# Reading a nanobody's interface with CbiX, side chain by side chain

The target is CbiX, a cobalamin (vitamin B12) biosynthesis protein from Oceanospirillaceae, or possibly one domain of it.

Target sequence: MRVLLVLAHGSRVVKSNEEVVALATELSEKMPEYDRVEPCFLELTEPRFSRVLADVATESVTEIVVYPHFLAEGRHVRDDVPDIIRQFESTHPGVKVVLKPYLGMWQGLSDFIAAGLIGKSENIERTILD

Starting nanobody: EVQLVESGGGVVQPGGSLRLSCVASRIGSILEMVAWYRQTPGNQRDWLATITIKGYATYADSVKGRFTVSRDNAKNTVYLQMNSLRPEDTALYYCRDDGTDYWGQGTLVTVSS

Computed backbone of the complex, before any changes:
Amino acid sequence: MRVLLVLAHGSRVVKSNEEVVALATELSEKMPEYDRVEPCFLELTEPRFSRVLADVATESVTEIVVYPHFLAEGRHVRDDVPDIIRQFESTHPGVKVVLKPYLGMWQGLSDFIAAGLIGKSENIERTILD
Amino acid sequence: EVQLVESGGGVVQPGGSLRLSCVASRIGSILEMVAWYRQTPGNQRDWLATITIKGYATYADSVKGRFTVSRDNAKNTVYLQMNSLRPEDTALYYCRDDGTDYWGQGTLVTVSS
């Protein structure tokens, strides 16, 4: 069983958290190669990253892929996320955790942004109108 | 802050079902992203499920498949349907709007033979 975790910081702004939950749901629909896609948060909002790691580890999980939904390298990406993963791995040696680059490091990000600014309005319009 | 009121708790036999309700205490308060928790004596509140205003739901593994969170936006109400109840589900149940630190009185669920 392969699991994808969509990891965000968490926010007191409810809309921000709802966007992460929606993204995880949409990715679940788009990515049948994962048996589960779950949202999780470092702070403020449930479910917490460390809790979701522990929850999924109680099943027949072979690989957990962590996608950090951050635009830039901050303290959380540099320190907190790897620390939580190392602590989890120390108690779950049979489970492989793959930490992906945060969104801001993705090779195609500038192309995606440029295309959006040129006016692929269907995606931008949907986001604005929501 | 949105103040929420839980209801629908009671005594039920193992294997039984209950539906909890979560409503705003003031007219005009809109439920947004609502989460359900439960608490046993001496322990911290334990997260169970969350539902967004658009209806996306997330569950703790301990209740997945047995509990279903839903909402009726026309009634401004969130529900927790609890099926296949077990004695370990005995707890005080709370709902909370994600953007607030408010906790209501909760509604007691007792699962006993």
């Amino acid at each position: 069983m392969r699991v994808l975790l969509v990891l965000a910081h968490g926010s007191r702004v409810v809309k921000s958290n709802e966007e992460v939950v929606a993204l995880a749901t949409e990715l679940s629909e788009k990515m049948p190669e994962y048996d589960r896609v779950e949202p999780c948060f470092l702070e403020l909002t449930e479910p917490r990253f460390s809790r979701v790691l522990a929850d999924v580890a109680t099943e027949s999980v072979t690989e957990i892929v962590v996608y950090p939904h951050f635009l830039a390298e901050g303290r959380h990406v540099r320190d907190d996320v790897p620390d939580i993963i190392r602590q989890f791995e120390s108690t779950h040696p049979g489970v492989k955790v793959v930490l992906k680059p945060y969104l801001g490091m993705w090779q195609g990000l500038s192309d995606f942004i440029a295309a959006g600014l040129i006016g692929k309005s269907e995606n931008i319009e949907r986001t604005i109108l929501d | 802050e949105v103040q929420l009121v839980e209801s629908g708790g009671g005594v039920v036999q193992p294997g039984g079902s209950l539906r909890l309700s979560c409503v705003a205490s003031r007219i005009g308060s809109i439920l947004e992203m609502v989460a359900w928790y439960r608490q046993t004596p001496g322990n911290q509140r334990d997260w169970l499920a969350t539902i967004t205003i658009k209806g996306y739901a997330t569950y703790a593994d301990s209740v997945k498949g047995r509990f279903t969170v839903s909402r009726d936006n026309a009634k401004n109400t969130v529900y927790l349907q609890m099926n296949s109840l077990r004695p370990e589900d005995t707890a005080l149940y709370y709902c909370r709007d994600d953007g607030t630190d408010y906790w209501g009185q909760g509604t007691l669920v007792t699962v006993s033979s």

Numbering runs sequentially along each chain, with no antibody scheme. All the structures here are computer predictions, and every outcome is calculated from the modelled interface rather than measured.

The nanobody starts with its CDR loops along a target helix. M33 in CDR1 rests against the target's V14, N17 and E18, while T52, I53 and Y56 in CDR2 cover the stretch from E18 to T25. In CDR3, D98 hydrogen-bonds to the target's N17, and D101 forms a salt bridge with its R12.

The framework joins in too. The nanobody's Y37 and W47 lie against the target loop at E46, and its D46, D61 and K64 pair with the target's R51, R36 and E38, respectively. Each step makes one or more replacements in the running best.

## CDR2 and CDR3 along the helix

What does T52S do in CDR2?

Prediction: Computed binding goes down. The nanobody's T52 nestles against the target's E18 and V21, and with serine the model finds no reliable placement. Serine keeps the hydroxyl but lacks the methyl group, so that small nonpolar contact probably matters.

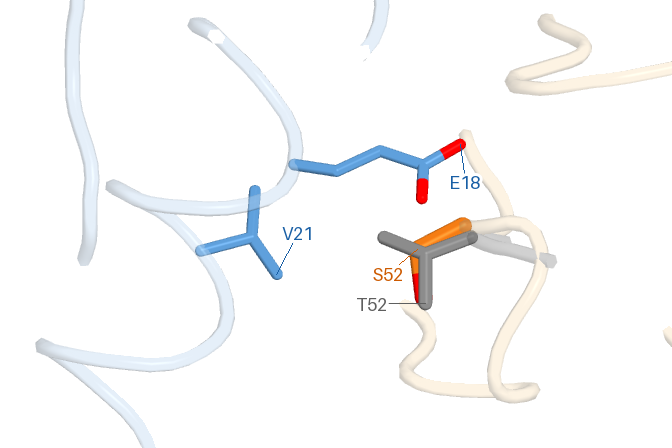
T52S beside E18 and V21, with the old side chain gray, the new one orange and target residues blue. Dashes in these pictures mark polar contacts in a single prediction; the text follows the consensus of the predictions, so the two can differ.

How do T52H, D98H and G99E fare together?

Prediction: The combination is harmful to computed binding. It alters the nanobody's contact with the target's E18 and V21, its hydrogen bond to N17, and a glycine that grazes R12 and V14. The pose becomes uncertain, and no single replacement can be blamed.

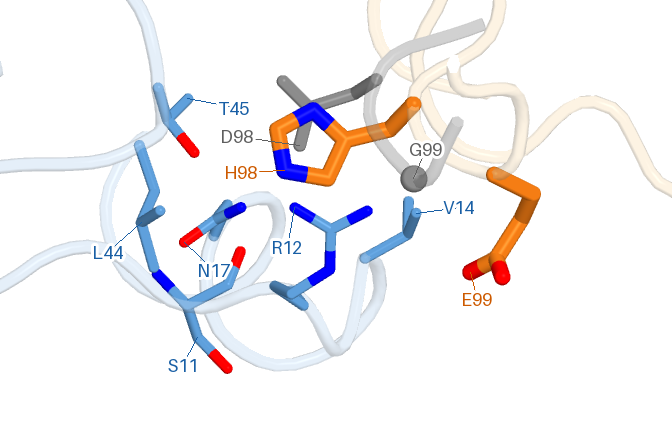
D98H and G99E overlaid on the earlier pose, near the target's R12, V14, N17 and T45.

What about G99Y alone, in CDR3?

Prediction: Computed binding falls. Glycine only brushes the target's R12 and V14, and tyrosine leaves no dependable pose. There may be too little room for a ring.

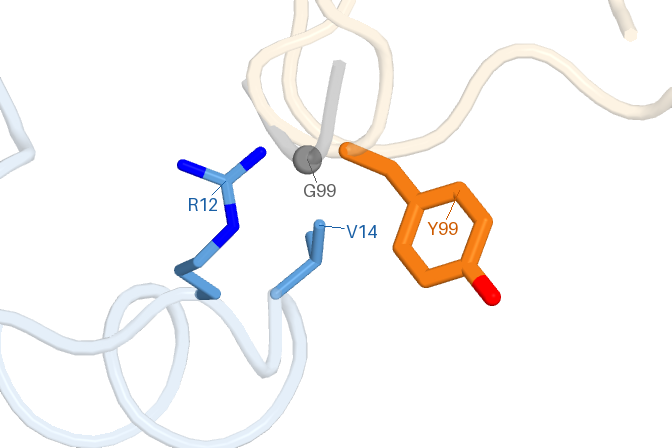
G99Y overlaid on the earlier pose, with the target's R12 and V14.

And G99I?

Prediction: This is expected to be harmful too. Isoleucine might seem a natural partner for the target's V14, but the complex has no convincing arrangement. A branched side chain could restrict a loop shape that glycine allows.

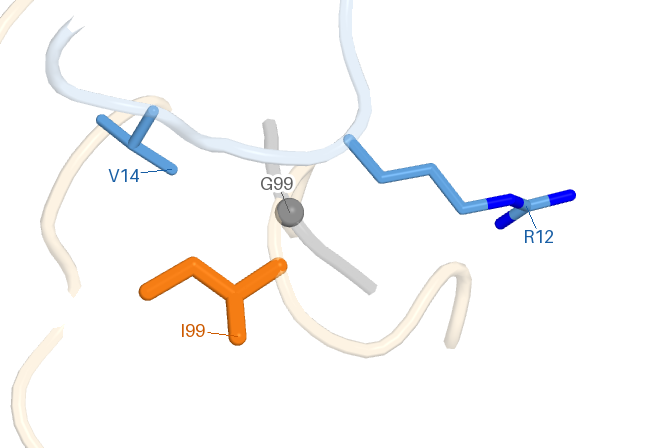
G99I beside the target's R12 and V14.

What happens with I53S in CDR2?

Prediction: Computed binding goes up sharply. Isoleucine leans on the target's E18 and makes a backbone hydrogen bond to it. Serine keeps that bond and adds another, probably because a hydroxyl suits a carboxylate better than a hydrocarbon does. I53S enters the running best.

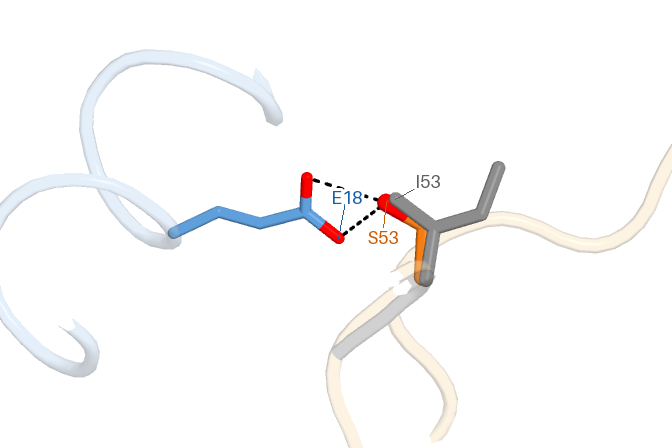
I53S next to the target's E18.

How does D98F play out in CDR3?

Prediction: It is very harmful to modelled binding. In the running best, the nanobody's D98 hydrogen-bonds to the target's N17 and T45. Phenylalanine can make neither side-chain bond, which may be why this variant has no settled pose.

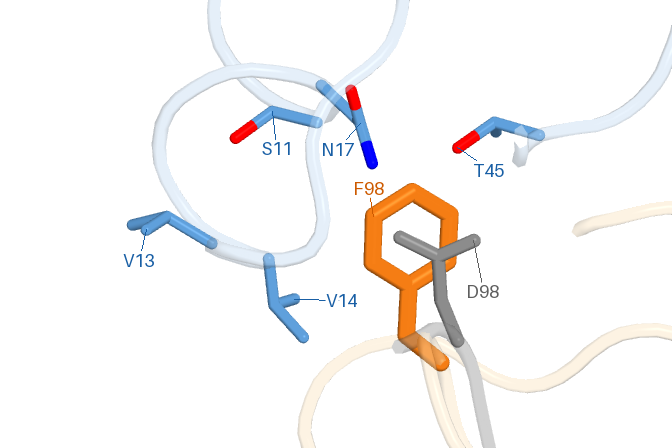
D98F overlaid on the earlier pose, near the target's V14, N17 and T45.

## Across the three CDR loops

What comes of combining S53Y, Y56T and R96M?

Prediction: Computed binding drops steeply, with no trustworthy pose. The nanobody gives up the serine bonded to the target's E18 and the ring lying on A22 and T25, while its R96 has no steady contact to lose. The CDR2 changes are plausible causes, though neither is isolated.

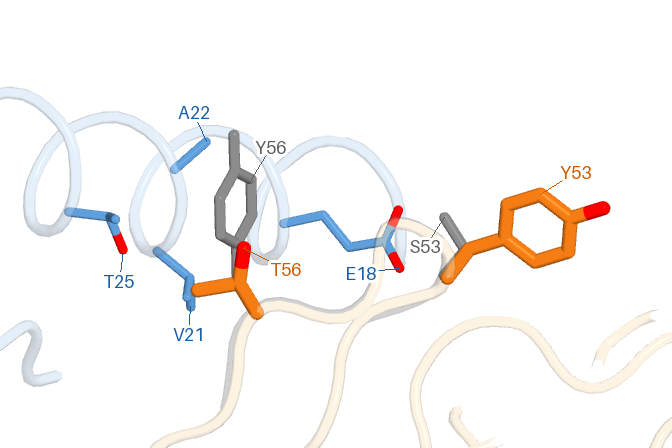
Y56T and S53Y overlaid on the earlier pose, along the target's E18, V21, A22 and T25.

What follows from E32N, T52N and D98H?

Prediction: Together they are expected to do serious harm. The nanobody's E32 only skims the target's V14 and E18, but T52 and D98 both make close contacts. With all three changed, the placement is unreliable and the cause ambiguous.

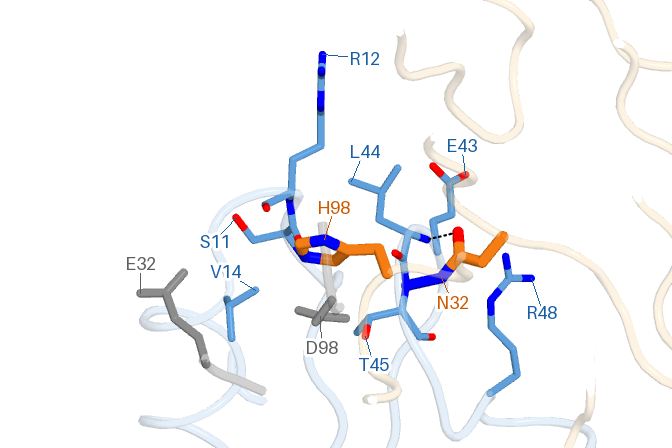
D98H and E32N, with target residues including R12, V14, L44 and T45.

What does G99A do?

Prediction: Computed binding declines. The pose holds, and a faint touch on the target's R12 gives way to one on V14. That even a methyl group costs something suggests the loop depends on glycine's backbone freedom.

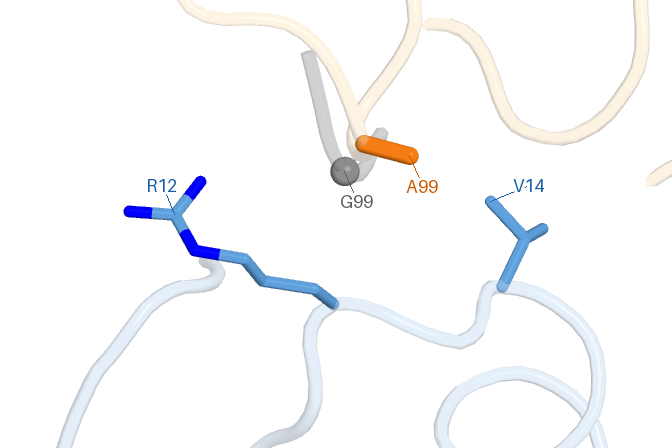
G99A near the target's R12 and V14.

How about T52R, D98N and G99Q?

Prediction: The set brings a large fall in computed binding. Arginine could in principle pair with the target's E18, but it is far longer than the threonine that fits there. CDR3 also loses a charge and its glycine, and no clear pose remains to separate these effects.

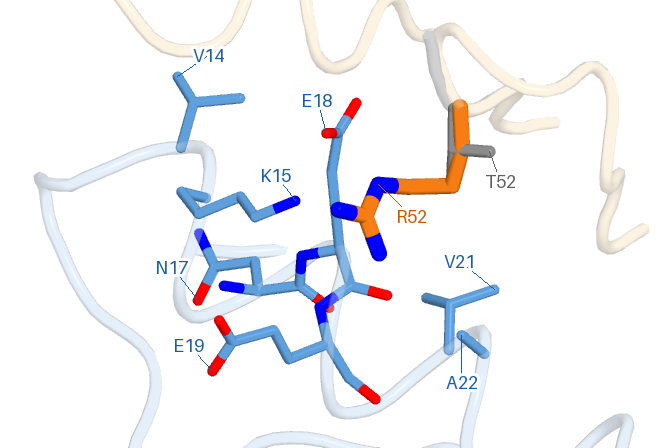
T52R overlaid on the earlier pose, near the target's N17, E18, V21 and A22.

Where do M33A, D98S and G99N lead?

Prediction: Modelled binding goes far down, and the placement is doubtful. Alanine is probably too short to cover the target's V14, N17 and E18 as methionine does. The two CDR3 replacements may share the blame.

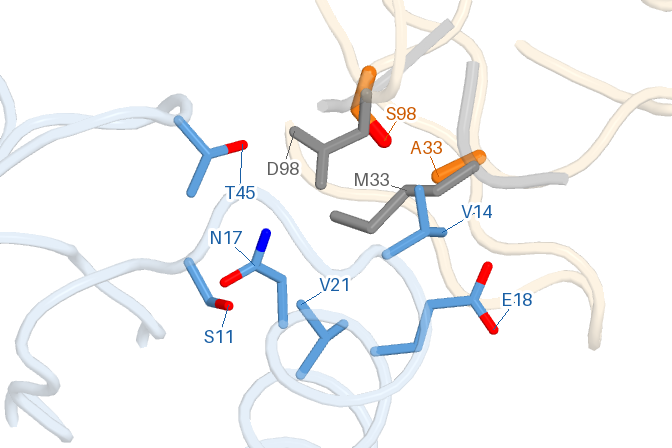
M33A and D98S, with the target's V14, N17, E18 and T45.

What is the effect of G28T in CDR1?

Prediction: It looks harmless, leaving computed binding about the same. Neither residue makes lasting contact with the target. The running best keeps G28.

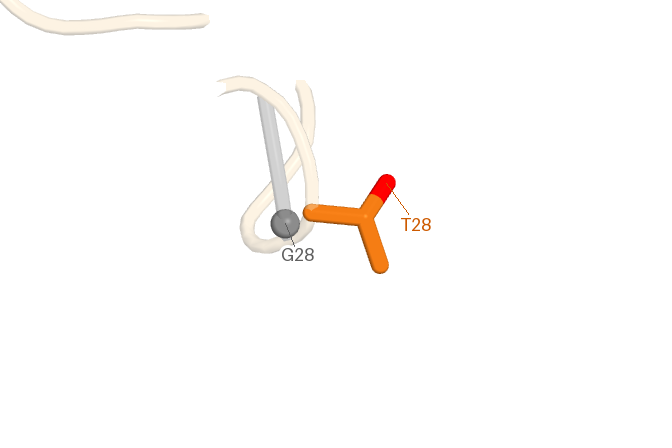
G28T, with no target residue close enough to draw.

What does T52E bring to CDR2?

Prediction: Computed binding goes down heavily, and the pose is no longer well defined. Glutamate would put a negative charge beside the target's E18 and give up threonine's compact fit against V21. Since neutral serine also does worse, shape likely matters as well as charge.

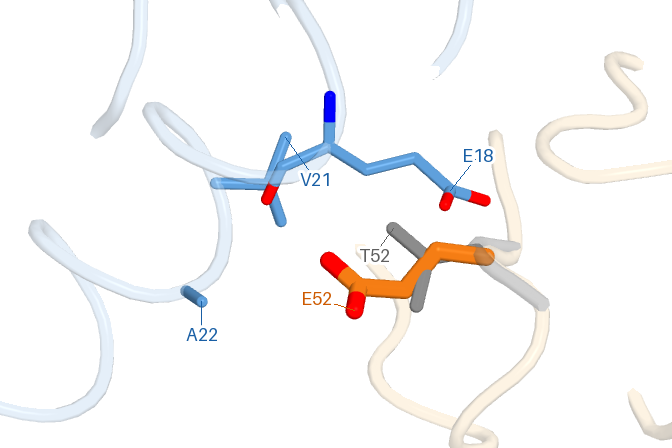
T52E overlaid on the earlier pose, beside the target's E18, V21 and A22.

How do E32N, R96G and G99P work out?

Prediction: They are strongly harmful to computed binding. The original residues touch the target lightly at most, so contacts do little to explain why the pose dissolves. Adding a glycine and a proline could reshape CDR3, although E32N may contribute.

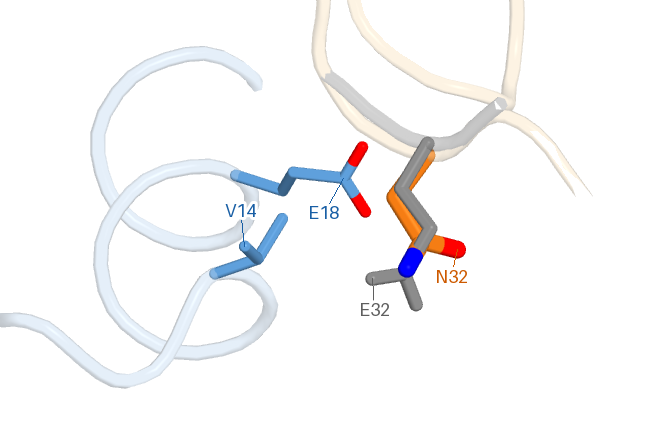
E32N overlaid on the earlier pose, near the target's V14 and E18.

And G99N by itself?

Prediction: Computed binding is lower. Asparagine settles against the target's V14, where glycine only grazes R12. More contact brings no benefit here, which again points to a loop that prefers glycine.

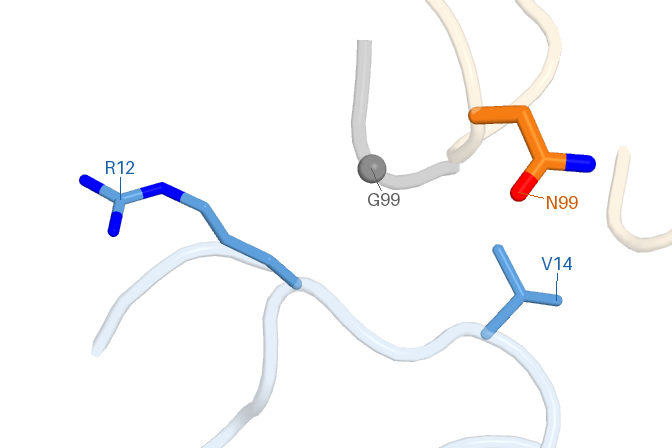
G99N with the target's R12 and V14.

What happens when I30R, Y56I and D98F come together?

Prediction: The trio is helpful, and computed binding rises. The nanobody's I56 lies on the target's V21 and A22, a nonpolar patch that suits isoleucine, whereas tyrosine covers A22 and T25. F98 trades aspartate's hydrogen bonds for packing against the target's T45, and position 30 makes no steady contact before or after.

Elsewhere, the nanobody's Y37 gains a hydrogen bond to the target's E46, and its T58 now meets P47. D98F alone is very harmful in the model, so its effect appears to depend on its companions, perhaps through a small shift in seating. None gets individual credit, and all three join the running best.

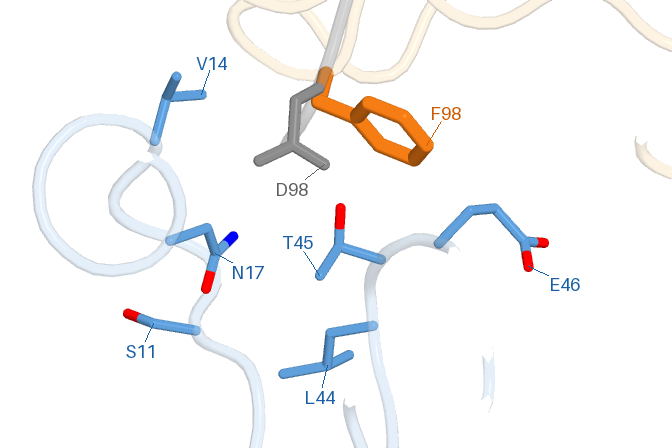
D98F among the target's V14, N17, L44, T45 and E46.

## The rim of the interface

What does E32T do in CDR1?

Prediction: Computed binding plunges, leaving no credible pose. Glutamate makes only glancing contact with the target's V14 and E18, too little to explain the loss. It may help hold CDR1 in shape.

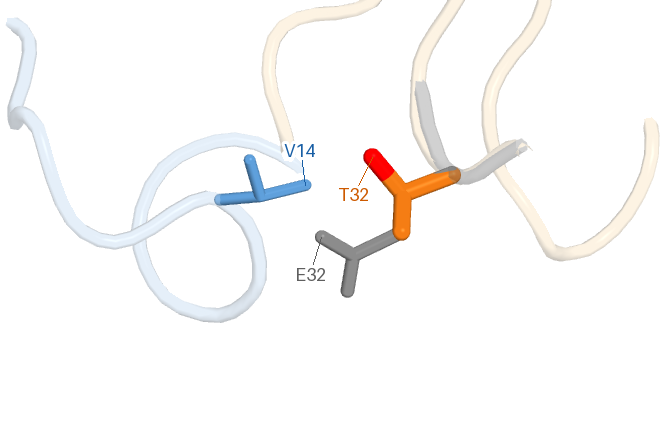
E32T overlaid on the earlier pose, near the target's V14.

What about K54E in CDR2?

Prediction: Computed binding goes up, and K54E is carried forward. Neither lysine nor glutamate touches the target consistently, so the contacts leave this gain unexplained.

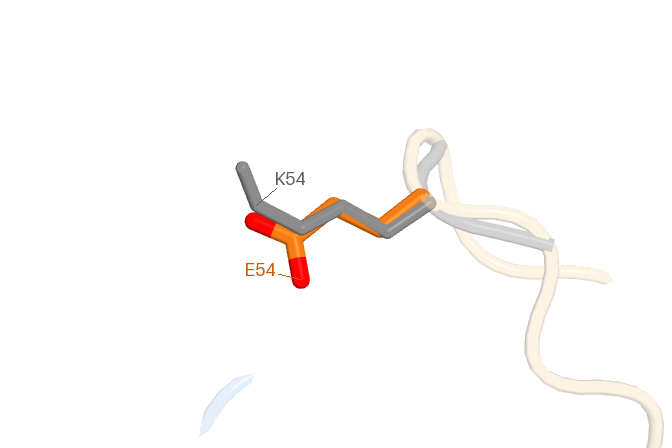
K54E, with no target residue near enough to show.

## The whole interface

The best design overall carries I30R, S at position 53 (I53S), K54E, Y56I and D98F. Its predicted binding is far better than the starting design's, and its interface is modelled with confidence.

Final nanobody: EVQLVESGGGVVQPGGSLRLSCVASRIGSRLEMVAWYRQTPGNQRDWLATITSEGIATYADSVKGRFTVSRDNAKNTVYLQMNSLRPEDTALYYCRDFGTDYWGQGTLVTVSS

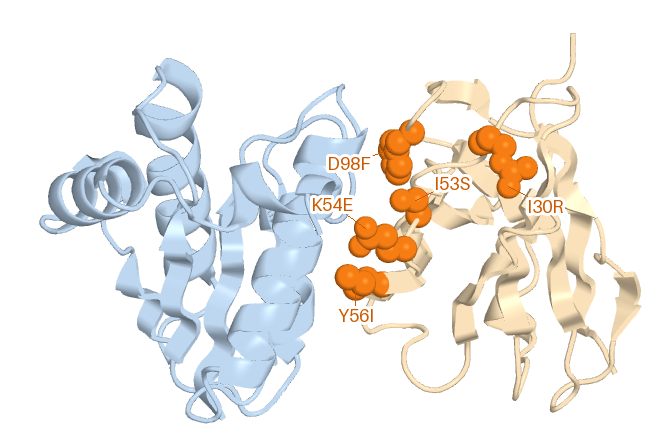
The final complex, with the target pale blue, the nanobody pale orange and the changed side chains as orange spheres.

Along the target helix, the predictions favor compact, well-matched side chains: threonine at nanobody position 52 against E18 and V21, and serine at 53 to hydrogen-bond with E18. The nanobody's M33 covers V14 and E18, though it is never changed alone. Its I56 on the target's V21 and A22, and F98 on T45, are favored as a package with R30. Glutamate is preferred to lysine at its position 54, for reasons the contacts do not show.

The framework supplies the rest of the modelled interface. The nanobody's aromatic Y37 and W47, along with T58, cover the target's E46 and P47, while its charged D46, D61 and K64 pair with the target's R51, R36 and E38. These positions go untested, and D61 also sits near like charges on the target's D55 and E59.

On the nanobody, the predictions argue against shrinking T52 or making it acidic, swapping E32 for threonine, and introducing F98 alone. They also favor keeping G99, where every side chain tried lowers computed binding, even one that adds contact.